A surface crowded with charged side chains poses a difficult chemical problem, because a binder must displace water from those groups and offer suitable partners in return. The target here, an HTH LysR-type domain-containing protein from a Flavobacteriales bacterium, presented such a site: mostly helical, with arginines and carboxylates interspersed among small nonpolar patches. The binder was an antibody Fv. No binding measurements entered this account, and every structure and effect described was a prediction.

Target sequence: MTKGPERLQVRSRIWIDRDGRAFLGGGRVALLERIASTGSISQAARELGISYRKAWGMVEAMERAAEEPLVERDSGGRGGGGTRLTPYGRRAVKVFRQMEQQCRDRVDELMEQARL

Starting Fv: VH: QVQLVQSGAEVKKPGSSVKVSCKASGGTSANRAIGWVRQAPGQGLEWVGSVISFLGETNYARKFQGRVTITADKSSNIAYMELTSLRFEDTAVYYCARMRLYYDYFRDIIYPHAMAVWGQGTTVTVSS VL: QSALTQPPSASGSPGQSVTISCTGTYNDVDAYVLISWYQQHAGKVPKLMIFEVFLQASGVPDRFSGSKSGNTASLTVSGLQAEDEADYYCSSYLAKEKRLVFGGGTKLTVL

Backbone model:
Amino acid sequence: MTKGPERLQVRSRIWIDRDGRAFLGGGRVALLERIASTGSISQAARELGISYRKAWGMVEAMERAAEEPLVERDSGGRGGGGTRLTPYGRRAVKVFRQMEQQCRDRVDELMEQARL
Amino acid sequence: QVQLVQSGAEVKKPGSSVKVSCKASGGTSANRAIGWVRQAPGQGLEWVGSVISFLGETNYARKFQGRVTITADKSSNIAYMELTSLRFEDTAVYYCARMRLYYDYFRDIIYPHAMAVWGQGTTVTVSS
Amino acid sequence: QSALTQPPSASGSPGQSVTISCTGTYNDVDAYVLISWYQQHAGKVPKLMIFEVFLQASGVPDRFSGSKSGNTASLTVSGLQAEDEADYYCSSYLAKEKRLVFGGGTKLTVL
């Protein structure tokens, strides 16, 4: 009897709420990562295929939930400054990705043991 | 914690084949994404290939295409790398590693981007 | 194949900071996010230090930090200690090609 557990895969997504409000999720953290990589919310939005306005709305929503800013302006001289993550923003990405990995590993383990 | 234990050192003749094993322990999903990296004496790290078993996806570095086969046996938690038509320049330490996965929720993709937990290495010597 | 360029060596005195560069150009925006750094002591297995440009792997001291500017990623080791003497490799994942690429490595010497 050929088992096909490879054909059944669990897909999981997590998010972190703060005081009942969505704070961090996979899409929001991806935006923070692209901001960190590019130094630009505009460039980050383009890489993710979302509008600049949507990207700013996601940052604003996260910061509203967090009590602390997640992004800050670089003092880049004559208007050539960019955007970077605050120390809190970098920690938020780290915590989310660590939790995501541990949760996905556990859920995938449970799926391997499940019988359907 | 995931641990990876590899098979022992091998001495092979040119033109032969080698199959290196990598047993994952410390978790039942430990071998779901395994990468293989080699290091020739005095040289840097070189990616050989990876298997992401739950996606049915295997990828090889171009220079090994046609000579390498990477597999994973889920029932035993053992991954394998087989390299055929061995040459003197294939002499190296071969490492397996549990891959860390990156999730892109906008494009719904998963990338095996980092070697998070490494096996102890297997020395393969190709000698006449 | 080395599409990532690292200096072959770097050095510093105890207590100083040292930065190791890793430069690559790709037609693949994901490659610029999916950058990792590995430490390898002589005769030992490599160890993941940094992933996703700046995220520290579990158990890695805060004095190891990662950053990127343009096409150049950097590993900075602050408060240099004798045990930091090792080879350091960067890597990037090329998502369009579904492959990993390593830099050539940098030998860090603590003077």
């Amino acid at each position: 009897m050929t088992k096909g557990p490879e054909r059944l895969q669990v897909r999981s997504r997590i998010w972190i709420d703060r005081d009942g409000r969505a704070f961090l999720g996979g899409g929001r953290v991806a935006l923070l990562e692209r901001i960190a990589s590019t130094g630009s919310i505009s460039q980050a939005a383009r890489e993710l295929g979302i509008s600049y306005r949507k990207a700013w709305g996601m940052v604003e929503a996260m910061e509203r939930a967090a009590e602390e800013p997640l992004v800050e302006r670089d003092s880049g001289g004559r208007g050539g400054g960019g955007t970077r993550l605050t120390p809190y923003g970098r920690r938020a990405v780290k915590v989310f990705r660590q939790m995501e990995q541990q949760c996905r590993d556990r859920v995938d383990e449970l799926m391997e043991q499940a019988r359907l | 914690q995931v641990q990876l234990v590899q098979s022992g050192a091998e001495v092979k003749k040119p033109g032969s084949s080698v199959k290196v094993s990598c047993k994952a322990s410390g978790g039942t999903s430990a071998n779901r994404a395994i990468g293989w990296v080699r290091q020739a004496p005095g040289q840097g790290l070189e990616w050989v290939g990876s298997v992401i078993s739950f996606l049915g996806e295997t990828n090889y570095a171009r220079k090994f295409q046609g000579r390498v086969t990477i597999t994973a046996d889920k029932s035993s938690n053992i991954a394998y790398m087989e390299l055929t038509s061995l040459r003197f320049e294939d002499t190296a330490v071969y490492y397996c590693a549990r891959m860390r996965l990156y999730y892109d929720y906008f494009r719904d993709i998963i990338y095996p981007h980092a070697m998070a937990v490494w096996g102890q290495g297997t020395t393969v010597t190709v000698s006449s | 194949q080395s599409a990532l360029t690292q200096p072959p060596s770097a050095s510093g005195s105890p207590g100083q900071s040292v930065t190791i560069s890793c430069t690559g150009t790709y037609n693949d925006v994901d490659a610029y996010v999916l950058i990792s750094w590995y430490q390898q002591h002589a005769g030992k297995v490599p160890k993941l230090m940094i992933f996703e440009v700046f995220l520290q792997a579990s158990g890695v001291p805060d004095r190891f930090s990662g950053s990127k500017s343009g096409n150049t990623a950097s590993l900075t080791v602050s408060g240099l200690q004798a045990e930091d003497e090792a080879d350091y490799y960067c890597s990037s994942y090329l998502a369009k090609e579904k492959r990993l690429v390593f830099g050539g490595g940098t030998k860090l010497t603590v003077l």

Residues were numbered sequentially along each chain, without an antibody numbering scheme. Each mutant was built on, and compared with, the best design so far, called the reference.

## Mutant 1: heavy-chain 31 and 110

Heavy-chain asparagine 31 to arginine, in CDR-H1, was paired with heavy-chain isoleucine 110 to leucine, in CDR-H3. Asn31 had no persistent target contact, and Ile110 only grazed target Arg104. Together the swaps were expected to enhance affinity, and both entered the reference.

Leu110 settled against Arg104, while Arg31 still lacked a steady partner. Heavy-chain Arg100 lost its hydrogen bond to the target Arg97 backbone, and heavy-chain Asp108 its salt bridge to target Arg13. Leucine's branching may have suited the aliphatic stem of Arg104, but neither swap could be credited separately.

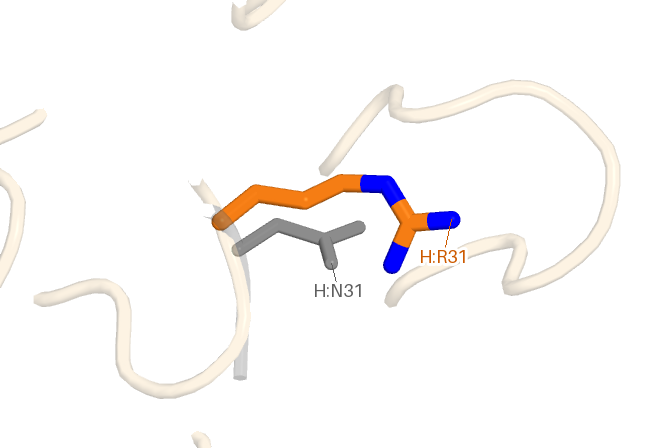
Heavy-chain asparagine 31 to arginine, with the old side chain gray and the new orange; target residues, blue in the close-ups, were too distant to draw here. The close-ups each come from a single predicted structure, whose polar contacts are dashed; the text follows the consensus of the predictions, so the two can differ.

## Mutant 2: light-chain 54

Light-chain phenylalanine 54 to leucine replaced a CDR-L2 ring that rested on target Ala36, Arg90 and Val93. This mutant was expected to be a weaker binder and was set aside.

Leu54 contacted Ala36 and Ser37 instead, and the pose shifted. Heavy-chain Ala30 and Arg31 gained target contacts, but heavy-chain Arg32 and Arg98 lost salt bridges to target Asp108 and Asp105, respectively, and heavy-chain Tyr102 lost its hydrogen bond to target Glu33. The broad ring probably spanned a patch that leucine could not cover.

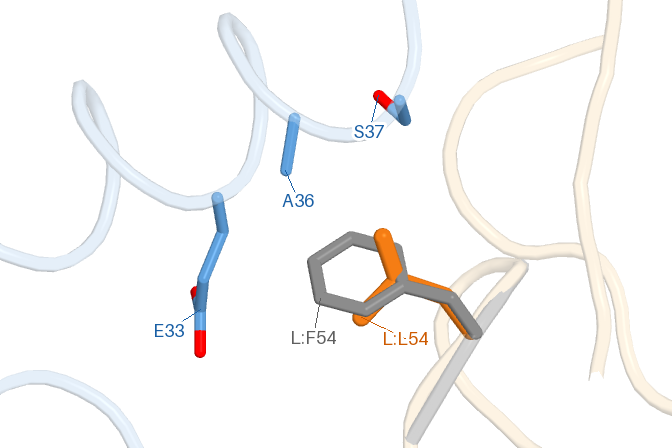
Light-chain phenylalanine 54 to leucine near target Glu33, Ala36 and Ser37, with the old binder laid onto the new pose.

## Mutant 3: heavy-chain 105 and light-chain 30

Heavy-chain tyrosine 105 to leucine accompanied light-chain aspartate 30 to tyrosine. Tyr105, in CDR-H3, lay against target Arg13, Gly26 and Gly27; Asp30, in CDR-L1, formed a salt bridge with target Arg34. The pair was predicted to destabilize the complex greatly and was discarded.

No reliable binding arrangement emerged. Losing a flat ring over the glycines, losing the charge partner of Arg34, or both could have been responsible.

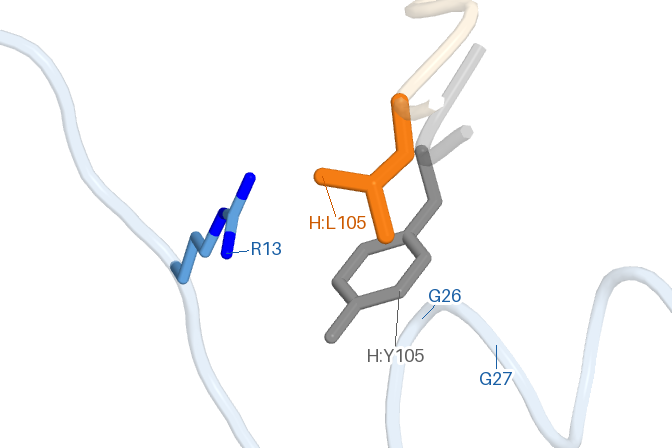
Heavy-chain tyrosine 105 to leucine, laid onto the earlier pose beside target Arg13, Gly26 and Gly27.

## Mutant 4: heavy-chain 100

Heavy-chain arginine 100 to proline altered a CDR-H3 residue that leaned on target Gln101. The swap was expected to reduce affinity, so the reference stood.

Pro100 scarcely reached Gln101, and heavy-chain Tyr105 left target Gly27 while gaining packing and a hydrogen bond with target Glu100. Proline restricts the backbone and lacks an amide hydrogen, so the cost may have come from an altered loop shape.

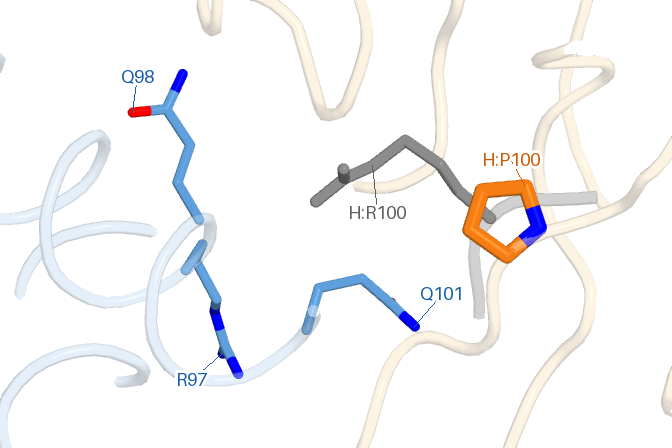
Heavy-chain arginine 100 to proline beside target Arg97, Gln98 and Gln101.

## Mutant 5: heavy-chain 108 and light-chain 54

Heavy-chain aspartate 108 to glutamine was combined with light-chain phenylalanine 54 to valine. The CDR-H3 aspartate paired with target Arg11, and the phenylalanine covered target Ala36, Arg90 and Val93. A much weaker binder was expected, and neither swap was kept.

The Fv could not be placed with confidence. Glutamine removed a complementary charge, and valine offered even less surface than leucine had, but their contributions could not be separated.

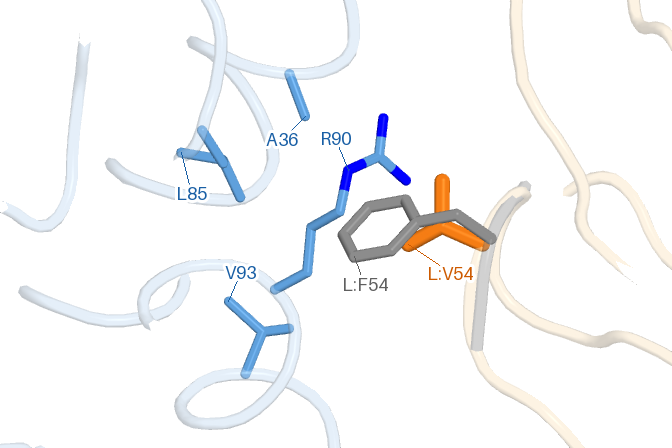
Light-chain phenylalanine 54 to valine, laid onto the earlier pose near target Ala36, Leu85, Arg90 and Val93.

## Mutant 6: heavy-chain 54

Heavy-chain phenylalanine 54 to arginine changed a CDR-H2 residue whose backbone hydrogen-bonded to target Gln9. The swap was predicted to stabilize the complex, and this mutant became the reference.

Arg54 retained the backbone bond and added a salt bridge to target Glu6. A long, positive side chain apparently made use of acidic surroundings in which the ring had found no steady partner.

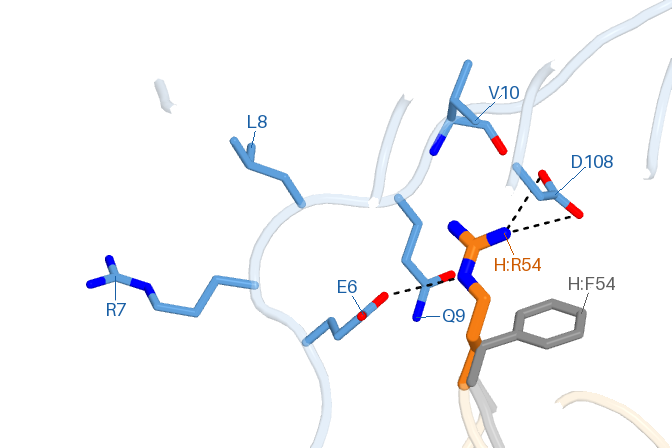
Heavy-chain phenylalanine 54 to arginine among target residues Glu6 through Val10 and Asp108.

## Mutant 7: heavy-chain 108

In this reference, heavy-chain Asp108 formed salt bridges with both target Arg11 and Arg13. Changing aspartate 108 to tyrosine was expected to reduce affinity sharply, and the swap was dropped.

Tyr108 merely lay against Arg13. Heavy-chain Tyr103 lost hydrogen bonds to target Arg13 and Arg97, and heavy-chain Tyr102 lost its packing on target Glu33. New contacts, from heavy-chain Tyr105 to target Glu100 and from light-chain Glu52 to Arg97, did not compensate. The neighboring arginines seemed to need a negative charge, which neither tyrosine nor the earlier glutamine supplied.

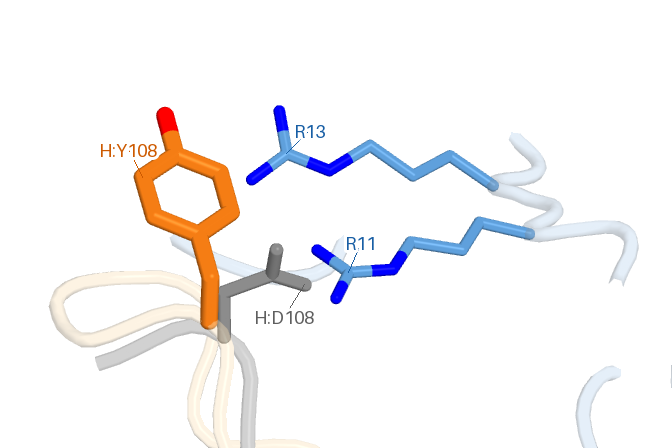
Heavy-chain aspartate 108 to tyrosine beside target Arg11 and Arg13.

## Mutant 8: light-chain 32 and 55

Light-chain tyrosine 32 to leucine was made alongside light-chain leucine 55 to proline. Tyr32, in CDR-L1, brushed target Ser37, whereas Leu55, in CDR-L2, nestled against target Val93, Lys94 and Arg97. The prediction was a severely destabilized complex, and the reference was retained.

No dependable pose was obtained. The more extensive contact of Leu55 made its loss the likelier cause, although the pairing left this unresolved.

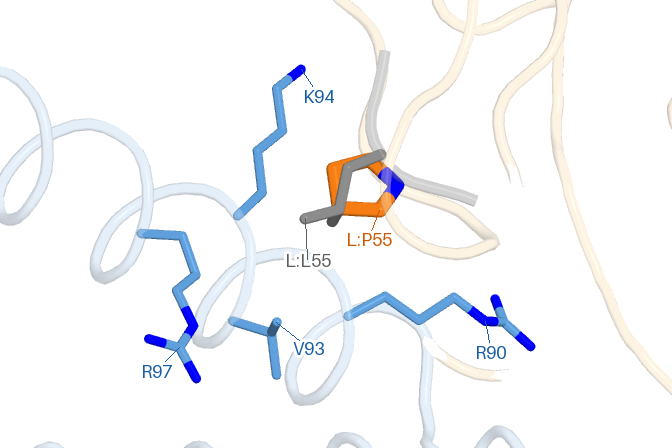
Light-chain leucine 55 to proline near target Arg90, Val93, Lys94 and Arg97.

## Mutant 9: light-chain 55

Light-chain leucine 55 to threonine, on its own, changed the same contact with target Val93, Lys94 and Arg97. This mutant was expected to be a far weaker binder and went no further.

Its placement was again uncertain. Val93 and the hydrocarbon stems of the basic residues probably formed a nonpolar seat that required leucine's reach, which both threonine and proline lacked.

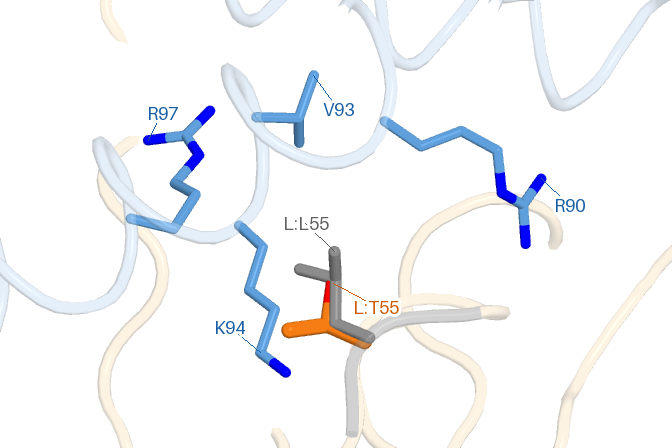
Light-chain leucine 55 to threonine near target Arg90, Val93, Lys94 and Arg97.

## Mutant 10: heavy-chain 102 and light-chain 52

Heavy-chain tyrosine 102 to arginine was joined by light-chain glutamate 52 to tryptophan. Tyr102, in CDR-H3, packed against and hydrogen-bonded to target Glu33 and Arg97; Glu52, in CDR-L2, sat near the like charge of Glu33. The combination was expected to reduce affinity substantially and was not carried forward.

No convincing pose remained. Any relief of repulsion at Glu33 may have been outweighed by the lost tyrosine contacts, a new positive charge near Arg97, or crowding by tryptophan.

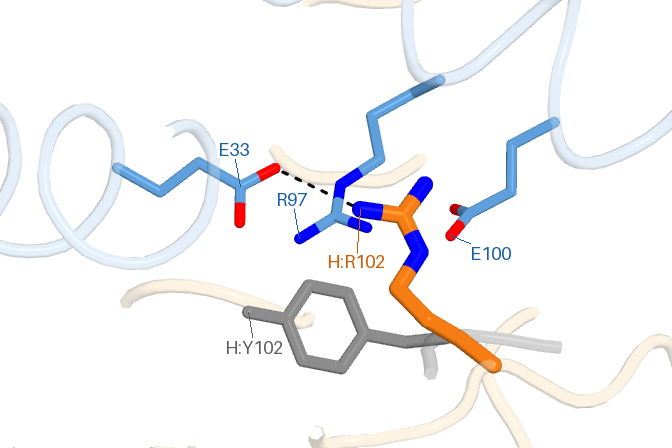
Heavy-chain tyrosine 102 to arginine near target Glu33, Arg97 and Glu100.

## Mutant 11: heavy-chain 116 and light-chain 33

Heavy-chain alanine 116 to aspartate came with light-chain valine 33 to isoleucine. Ala116, in CDR-H3, had no lasting target contact, while Val33, in CDR-L1, rested on target Arg34. A stronger binder was expected, and both swaps passed into the reference.

Ile33 stayed on Arg34, and Asp116 found no steady target partner. Heavy-chain Arg32 gained packing on target Gln101, while heavy-chain Arg98 lost its salt bridge to target Asp105. Isoleucine may have fitted more snugly, or aspartate influenced the loop, but the contacts did not clearly explain the gain.

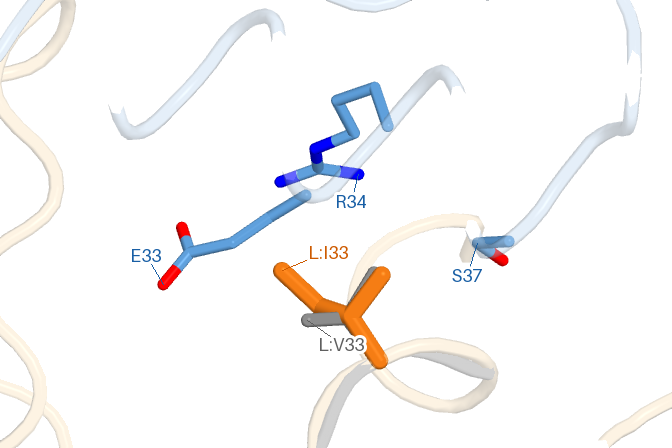
Light-chain valine 33 to isoleucine beside target Glu33, Arg34 and Ser37.

## Mutant 12: heavy-chain 100 and 103

Heavy-chain arginine 100 to valine and tyrosine 103 to leucine both fell in CDR-H3. Arg100 touched target Gln101 and hydrogen-bonded to the target Arg97 backbone. Tyr103 packed against and hydrogen-bonded to target Arg13, while its backbone bonded to Arg97. The swaps were predicted to destabilize the complex and were rejected.

Val100 made only marginal contact with Gln101. Leu103 kept the backbone bond but traded Arg13 for target Glu100, and light-chain Lys68 lost its packing on target Ser37. Either shortened side chain might have accounted for the result.

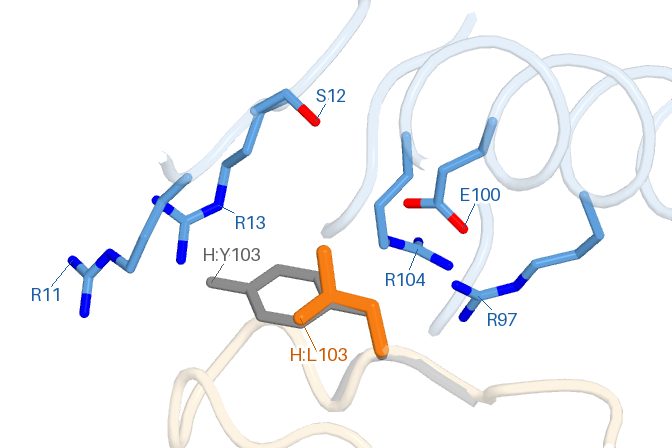
Heavy-chain tyrosine 103 to leucine among target Arg11, Ser12, Arg13, Arg97, Glu100 and Arg104.

## Mutant 13: heavy-chain 28

Heavy-chain threonine 28 to leucine modified a CDR-H1 contact with target Asp105 and Glu109. Affinity was expected to remain about the same, and threonine was retained.

Leu28 touched Glu109 alone. Extra hydrocarbon presumably had little to offer this acidic edge.

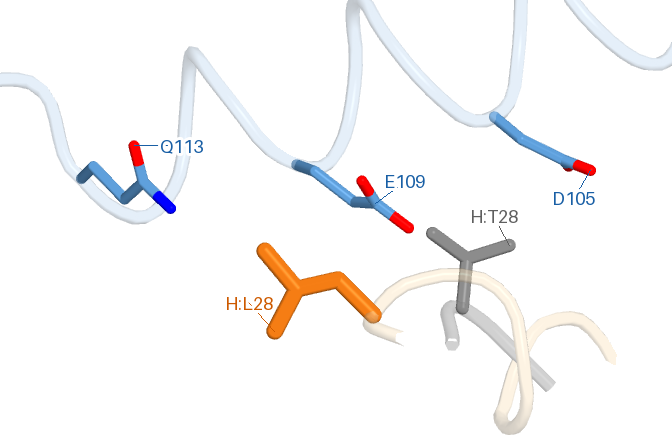
Heavy-chain threonine 28 to leucine near target Asp105, Glu109 and Gln113.

## Mutant 14: heavy-chain 103

Heavy-chain tyrosine 103 to leucine was next made alone, at the residue that engaged target Arg13 and, through its backbone, target Arg97. It was expected to reduce affinity, leaving the reference unchanged.

Leu103 again kept the Arg97 bond and contacted target Glu100 in place of Arg13. New backbone hydrogen bonds, from heavy-chain Leu101 to target Arg104 and heavy-chain Asp108 to target Arg11, did not offset this. Tyrosine's ring and hydroxyl probably suited Arg13, and their removal could have sufficed to explain mutant 12.

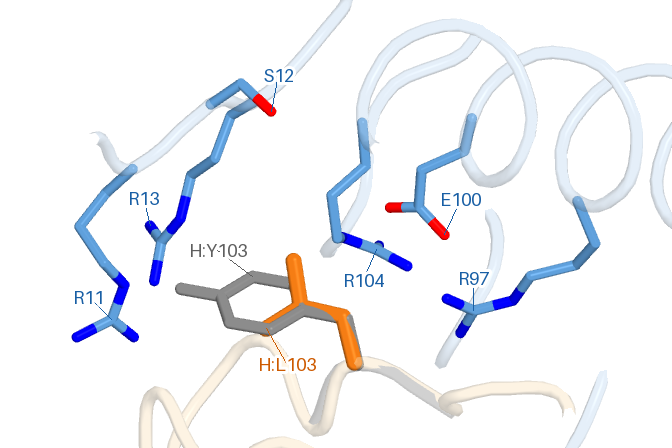
Heavy-chain tyrosine 103 to leucine as a single swap, with target Arg11, Ser12, Arg13, Arg97, Glu100 and Arg104.

## Mutant 15: heavy-chain 55 and 100

Heavy-chain leucine 55 to arginine was paired with heavy-chain arginine 100 to valine. Leu55, in CDR-H2, skimmed target Gln9, and Arg100 contacted target Gln101 and the Arg97 backbone. The predicted stability of the complex was essentially unchanged, and neither swap was adopted.

Arg55 and Val100 only grazed Gln9 and Gln101, respectively. Heavy-chain Arg54 gained packing on target Glu112 but lost its bonds to target Gln9 and Asp108, and heavy-chain Tyr103 no longer packed against target Arg13. Unless Arg55 masked a loss, valine was tolerated at position 100, suggesting that proline's earlier cost arose from the backbone.

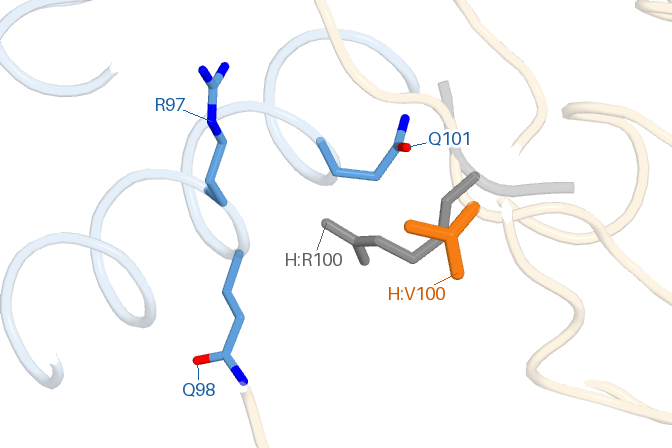
Heavy-chain arginine 100 to valine beside target Arg97, Gln98 and Gln101.

## Mutant 16: heavy-chain 106 and light-chain 54

Heavy-chain phenylalanine 106 to glutamine accompanied light-chain phenylalanine 54 to glutamine. The CDR-H3 ring sat against target Gly27, Ala30, Leu48 and Ile50, and the light-chain ring against target Ala36, Arg90 and Val93. This mutant was expected to be a much weaker binder and was discarded.

No trustworthy pose resulted. Polar amides were probably poor substitutes on these largely nonpolar patches, though the individual cost of each was unknown.

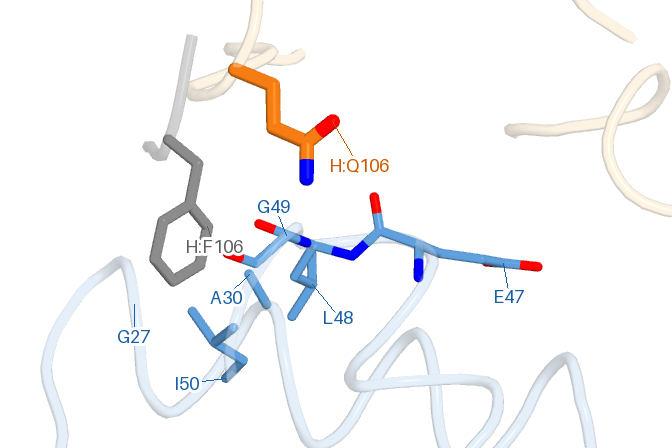
Heavy-chain phenylalanine 106 to glutamine, laid onto the earlier pose near target Gly27, Ala30 and Glu47 through Ile50.

## The resulting design

Mutant 11 was the best design overall. It carried heavy-chain Arg31, Arg54, Leu110 and Asp116 with light-chain Ile33, and was expected to be a far stronger binder than the starting Fv.

Final Fv: VH: QVQLVQSGAEVKKPGSSVKVSCKASGGTSARRAIGWVRQAPGQGLEWVGSVISRLGETNYARKFQGRVTITADKSSNIAYMELTSLRFEDTAVYYCARMRLYYDYFRDILYPHAMDVWGQGTTVTVSS VL: QSALTQPPSASGSPGQSVTISCTGTYNDVDAYILISWYQQHAGKVPKLMIFEVFLQASGVPDRFSGSKSGNTASLTVSGLQAEDEADYYCSSYLAKEKRLVFGGGTKLTVL

In its confidently predicted interface, heavy-chain Arg31 formed a salt bridge with target Glu112, and heavy-chain Arg54 paired with target Asp108 instead of Glu6.

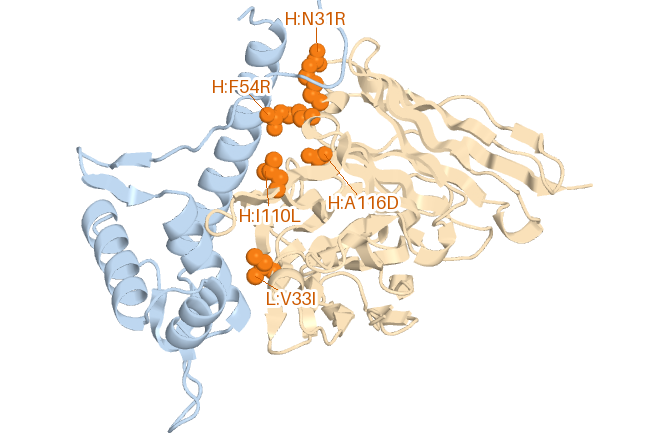
The whole final complex, with the target pale blue, the binder pale orange and side chains differing from the start as orange spheres.

## What the predictions favored

Single swaps gave the clearest guidance. The predictions favored a carboxylate at heavy-chain 108 for target Arg11 and Arg13, tyrosine at heavy-chain 103 for Arg13, and arginine at heavy-chain 54 among the target's acidic residues. Light-chain 54 called for a broad ring over target Ala36, Arg90 and Val93, and light-chain 55 for a leucine-sized nonpolar group beside Val93 and Lys94.

Paired swaps gave less certain support for keeping heavy-chain Tyr102 between target Glu33 and Arg97, heavy-chain Tyr105 over the target glycines, heavy-chain Phe106 against target Leu48 and Ile50, and light-chain Asp30 opposite target Arg34. Heavy-chain 28, and possibly 55 and 100, allowed more freedom. The changes to avoid, on these predictions, were neutralizing the partners of target arginines, placing smaller or polar side chains on the nonpolar patches, and introducing proline at heavy-chain 100.